The binder covers a surface of the Terapinvirus tail terminator where an exposed β-strand edge lies beside a helix, with hydrophobic side chains between them and acidic residues around the rim.

Target sequence: MTEAVVDIEFPMELSNELLDSILVTAFDGDVGGSNYWLAGAEVSIDRKDTGGPYSYTRWVAVDIKYTDSGSEEPEDEDDELHEFRLDAEAIARGLRTVIKRKREDGKPSDRAKHVLEALVTNDGGMIDADDADLIVQYAVFGKAVFG

The binder is a 126-residue nanobody that starts as: QVQLVESGGGLVQPGGSLRLSCAASGSISRSNYMGWYRQAPGKQRELVAHIRGFILTVYADSVKGRFTISRDNAKNTVYLQMNSLKPEDTAVYYCNELRSRSLLALGDPNAGDSSWGQGTQVTVSS

A model of the two together, with the target as the first chain:
Amino acid sequence: MTEAVVDIEFPMELSNELLDSILVTAFDGDVGGSNYWLAGAEVSIDRKDTGGPYSYTRWVAVDIKYTDSGSEEPEDEDDELHEFRLDAEAIARGLRTVIKRKREDGKPSDRAKHVLEALVTNDGGMIDADDADLIVQYAVFGKAVFG
Amino acid sequence: QVQLVESGGGLVQPGGSLRLSCAASGSISRSNYMGWYRQAPGKQRELVAHIRGFILTVYADSVKGRFTISRDNAKNTVYLQMNSLKPEDTAVYYCNELRSRSLLALGDPNAGDSSWGQGTQVTVSS
């Protein structure tokens, strides 16, 4: 018996609103989110000169730091500190990777279906802290490493 | 609206260090931005550093590598560790709370509702 397969390439622009919502949710919580495995996160901004007393800023990435152990500082000589630039393309990669996740039976995971719905409806409110963390980990590692 | 009280300012020689504290009265959400701005005589108030949550930061280019912002929610307090101080760092330093959900709000106190402290003087002089 031959199974029918539909291969779909589905390009979508990642809205600034959805991107902002994913990153805020990933970095916002003290339980859940990505903060539990990060050693640092610094917003990289593109300063737009406005002539005013406060610079206009447009973020372009979040530059994260993490150790192999997920600690705030290296625990020993084998626990290296790494840096990664989380830009819009990295988050798009994380989204694609999460959405392609499958169960052992080959069907999409519940999380994959949930994240895909958030993407196609442009509804960042659907993304919770655990979703955002996995999107970030998949952007950085291609898989869930921490948690 | 919370009230913000800065402390830790003072006179220090170039190359020295200071640690500023900002204690908040009232309830502060971990999701709000907390930060430091400074104003030197004859200049406009400018960003020094902001933090959202515990870890997400932005710094002015002039202080990167020398200043570190941190937050202690148990004490309802934000800190600014200032190392390798220069005469150009002389200013009144103001604590700021910015109530906004957007990442674009980092470094822009007008992106949402702000609360300000009264300021603490930092003087770097020989």

Structures and changes in binding are all computed predictions, with nothing measured at the bench. Residues are numbered sequentially along each chain, not by an antibody scheme.

At the start, the binder's CDR2 pairs with the target strand at A41 and V43, CDR3 reaches the target helix around D20, and CDR1 meets target D30. Each round mutates the template, meaning the best design so far.

## Round 1: S31K

S31K in CDR1 leaves predicted binding about the same. The serine only grazes target D28, and the lysine grazes D28 and D30. Despite the complementary charge, no salt bridge forms, and the starting design remains the template.

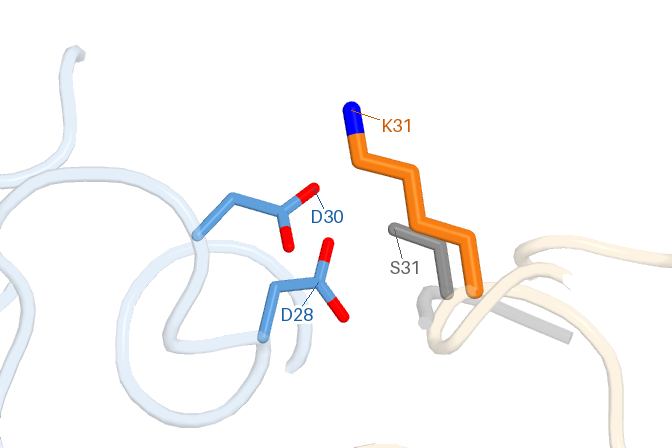
S31K beside target D28 and D30, with the old side chain gray, the new one orange and target residues blue. These views use one predicted model apiece and draw its polar contacts as dashes; the text follows the consensus of the predictions, so the two can differ.

## Round 2: R101I and D108Y

With R101I and D108Y in CDR3, predicted binding is weaker. The tyrosine makes firmer contact with target Y54 than the aspartate did, but the isoleucine removes a positive charge near target D20 and a faint contact with V24. Binder I55 also loses target A41, and binder L106 loses target V43. The mutations' effects cannot be separated, and neither is kept.

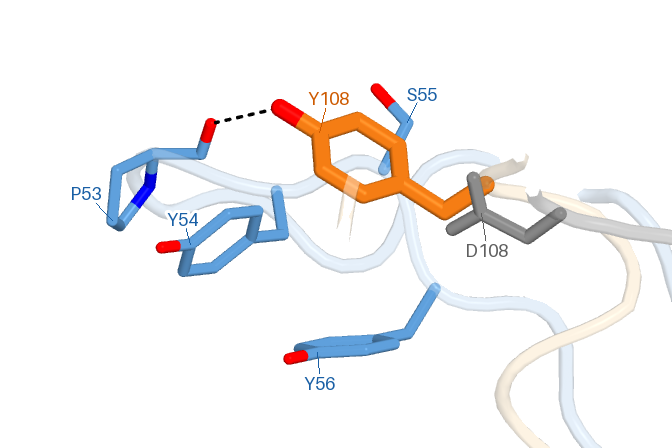
D108Y with target P53, Y54, S55 and Y56.

## Round 3: Y59K and G107N

Pairing Y59K in CDR2 with G107N in CDR3 weakens predicted binding. The lysine keeps the tyrosine's contact with target E42, adding a salt bridge to it and backbone hydrogen bonds with V43 and I45. The asparagine bonds to target T57, where glycine had no steady partner.

However, binder K64 loses its own bridge to target E42 and bonds to S44, close to the like-charged target R85. Binder L56 and L106 also lose hydrophobic contacts. These costs may outweigh the gains, and the template stands.

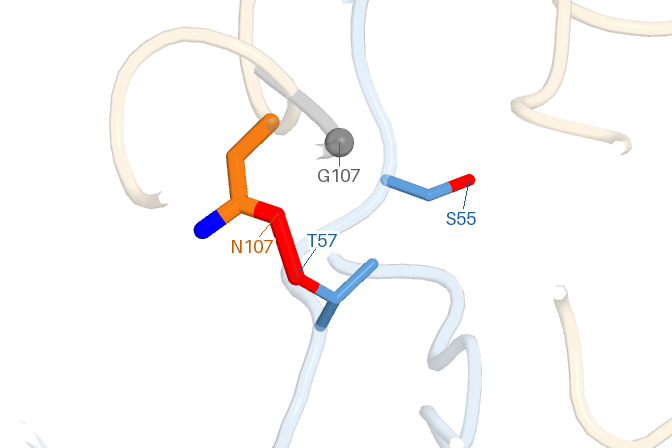
G107N near target S55 and T57, with the old binder overlaid on the new pose.

## Round 4: Y59H

Y59H makes predicted binding stronger and enters the template. Where tyrosine simply rested against target E42, histidine also hydrogen-bonds to it through both side chain and backbone. Binder T57 gains a bond to the same glutamate, while binder K64 loses its salt bridge there. The carboxylate appears better served by this network of hydrogen bonds than by the earlier ion pair.

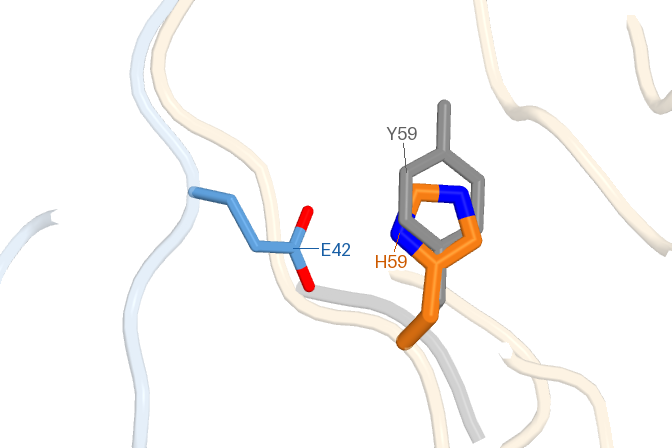
Y59H next to target E42.

## Round 5: H59L and P109V

Predicted binding is weaker when H59L is combined with P109V in CDR3, so both are dropped. Leucine still touches target E42, but the hydrogen bonds to it from binder positions 57 and 59 disappear. Target Y54 loses contact with both binder position 109 and framework Y37. Losing the polar network is a plausible cause, although this round does not isolate it.

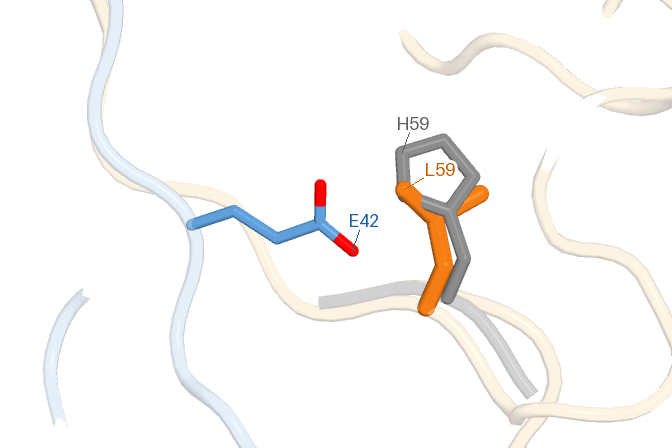
H59L next to target E42.

## Round 6: R30N and T57L

R30N in CDR1 and T57L in CDR2 together give weaker predicted binding. Asparagine gives up the arginine's contact with target D30. Leucine preserves the backbone pairing with target A41 and V43, but lacks the hydroxyl that bonded to E42 and the A41 backbone. Either loss could matter, and the template is unchanged.

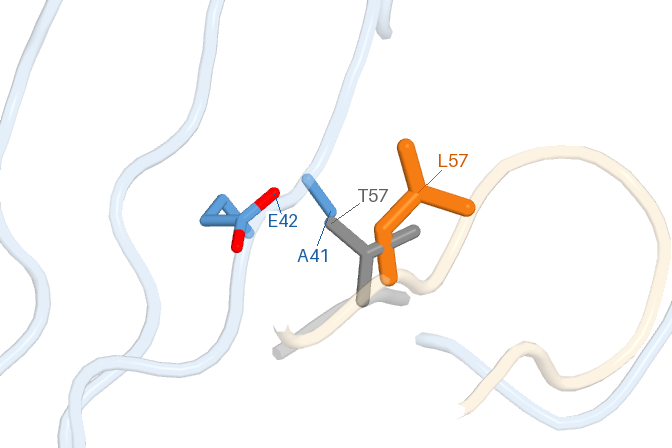
T57L with target A41 and E42.

## Round 7: L104F

L104F in CDR3 strengthens predicted binding and is carried forward. The leucine only skimmed target D20, R58 and W59. Phenylalanine lies against target N16, D20, R58 and V60, with a backbone hydrogen bond to R58, and binder L56 picks up target A41. The larger, flat ring probably fills space beside the helix that leucine left open.

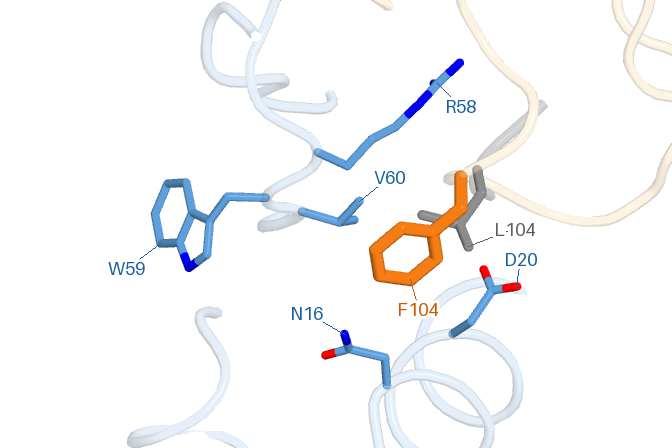
L104F among target N16, D20, R58, W59 and V60.

## Round 8: L56K

After L56K in CDR2, predicted binding is far weaker, and the mutation is discarded. The template's leucine nestles against target F27, A41 and V43. The variant cannot be placed on the target with confidence, so its contacts are unknown. Burying a charge in this hydrophobic patch is the likely problem.

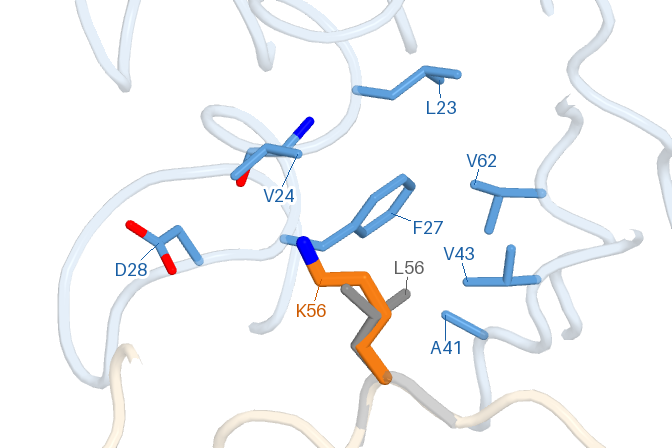
L56K overlaid on the template's pose, with target L23, V24, F27, D28, A41, V43 and V62.

## Round 9: V58A

V58A in CDR2 weakens predicted binding. Valine sits against target V43 and I45, whereas alanine only brushes E42 and V43. A methyl group seems too small to cover this nonpolar stretch of strand, and valine stays.

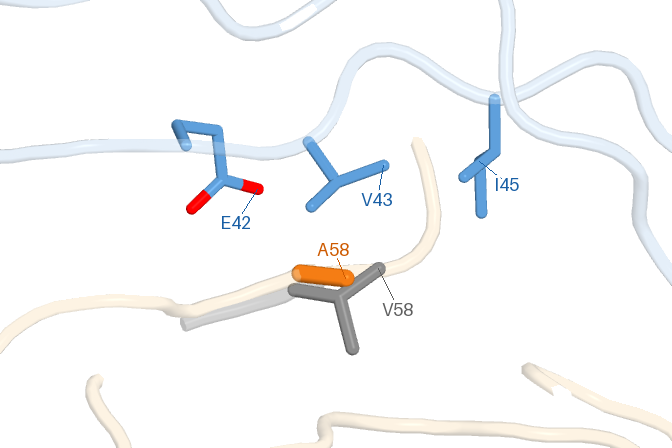
V58A with target E42, V43 and I45.

## Round 10: G107N

On its own, G107N yields weaker predicted binding and is not kept. Glycine's faint contact with target R58 gives way to a hydrogen bond with target R47. Meanwhile, binder L106 loses target V43 and binder R30 loses its salt bridge to target D30. Adding a side chain here may shift the loop at its neighbor's expense.

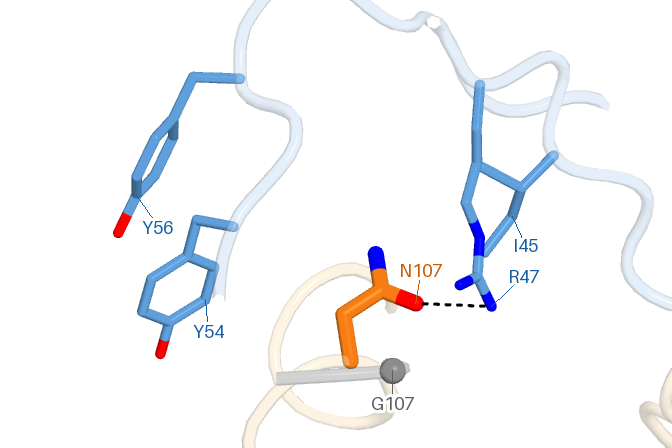
G107N with target I45, R47, Y54 and Y56.

## Round 11: P109I

Predicted binding is essentially unchanged by P109I, and the template keeps proline. Proline rests on target Y54, while isoleucine finds no lasting partner. That contact therefore seems to contribute little.

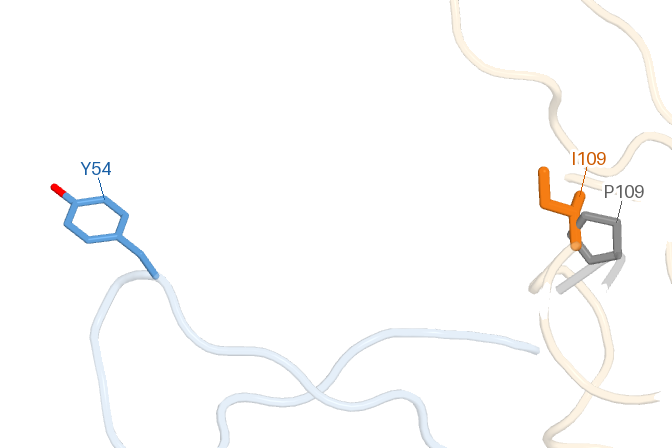
P109I with target Y54.

## Round 12: V58K and F104E

V58K and F104E together make predicted binding far weaker, and neither is adopted. No reliable pose emerges for the variant. In the template, the valine covers target V43 and I45, and the phenylalanine meets target N16, D20, R58 and V60. Both mutations replace nonpolar packing with a charge, and the glutamate might also repel D20, but their shares of the loss are unknown.

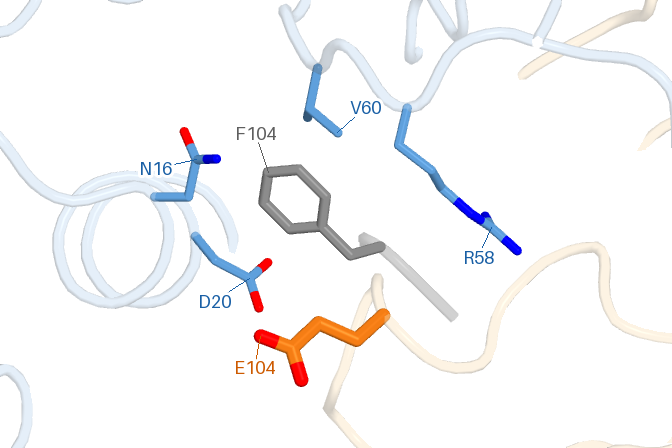
F104E overlaid on the template's pose, with target N16, D20, R58 and V60.

## Round 13: G107D

G107D results in weaker predicted binding, so glycine stays. Aspartate hydrogen-bonds to target T57, where glycine only grazed target R58, so the contacts do not explain the result. Since asparagine fares similarly, the loop may need glycine's small size or backbone freedom.

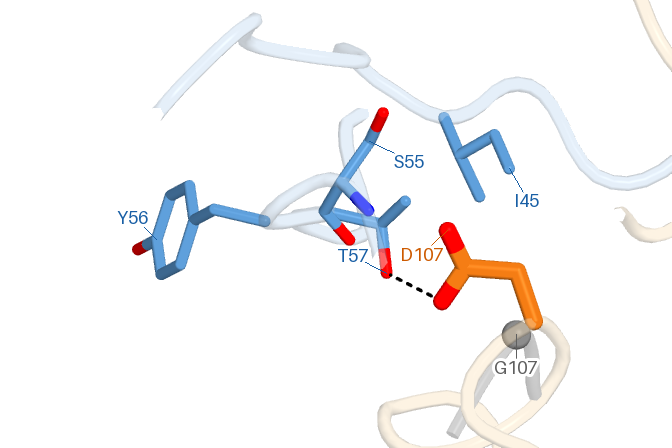
G107D with target I45, S55, Y56 and T57.

## Round 14: L56E

With L56E, predicted binding is far weaker, and leucine is retained. The mutation replaces the side chain that covers target F27, A41 and V43, and the variant's placement is too uncertain to read contacts from. Both charges now give the same result here, which points to a need for a hydrophobic residue.

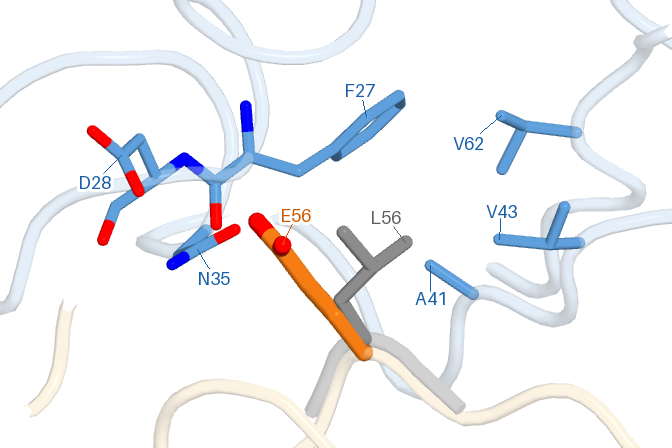
L56E overlaid on the template's pose, with target F27, D28, N35, A41, V43 and V62.

## Round 15: T57D

T57D greatly weakens predicted binding and is set aside. The binder's threonine pairs with the target strand at A41 and V43 and hydrogen-bonds to E42, whereas the variant has no dependable pose. Aspartate cannot donate a hydrogen bond as the hydroxyl does, and it would probably repel E42.

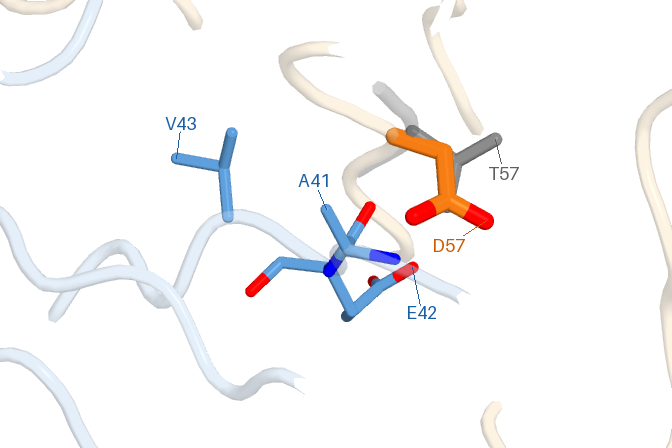
T57D overlaid on the template's pose, with target A41, E42 and V43.

## Round 16: F54P and P109L

Predicted binding is stronger with F54P in CDR2 and P109L in CDR3, and both join the template. At binder position 54, phenylalanine leaned on target D30, while proline fits against G29 and N35. The new leucine gives up the contact with target Y54. Binder F104 also gains contact with target T57 and a backbone hydrogen bond to R47. The neutral P109I result suggests F54P may matter more, but neither mutation is tested alone.

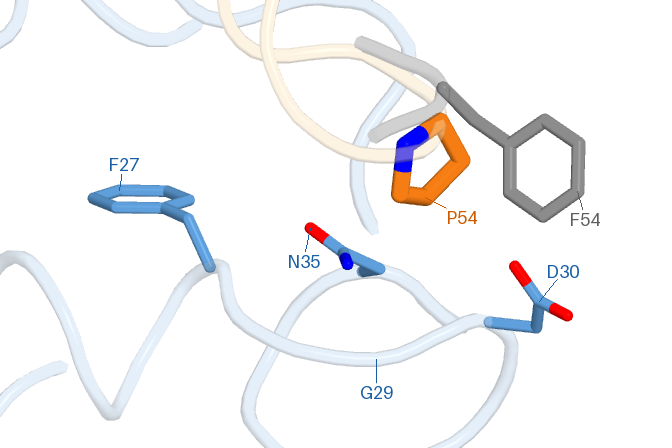
F54P with target F27, G29, D30 and N35.

## The final design

The best design carries F54P, Y59H, L104F and P109L. Its interface is confidently modelled, and its predicted binding is far stronger than that of the starting nanobody.

Final sequence: QVQLVESGGGLVQPGGSLRLSCAASGSISRSNYMGWYRQAPGKQRELVAHIRGPILTVHADSVKGRFTISRDNAKNTVYLQMNSLKPEDTAVYYCNELRSRSLFALGDLNAGDSSWGQGTQVTVSS

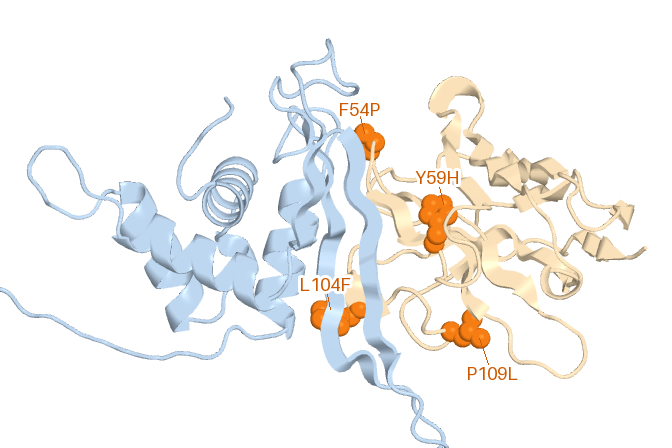
The final complex, with the target pale blue, the binder pale orange and side chains that differ from the start as orange spheres.

## What this target wants

The predictions favor a CDR2 that pairs with the target's strand edge and matches the chemistry along it. Hydrophobic binder L56 and V58 cover the patch around target F27, A41 and V43, while binder T57 and H59 supply hydrogen bonds to target E42. Proline at binder position 54 suits the adjoining target loop, at least alongside P109L.

In CDR3, they favor an aromatic ring at 104 and glycine at 107, with binder L103 and L106 extending the hydrophobic cover. Binder R30, R52 and R101 form salt bridges at the acidic rim, although none is tested alone. Binder positions 31 and 109 appear more tolerant.

The changes to avoid are a charge at binder position 56, an acid at 57, a smaller side chain at 58, and charges at 58 and 104 together. An added hydrogen bond or salt bridge is not enough to strengthen predicted binding, particularly when nearby hydrophobic packing is lost.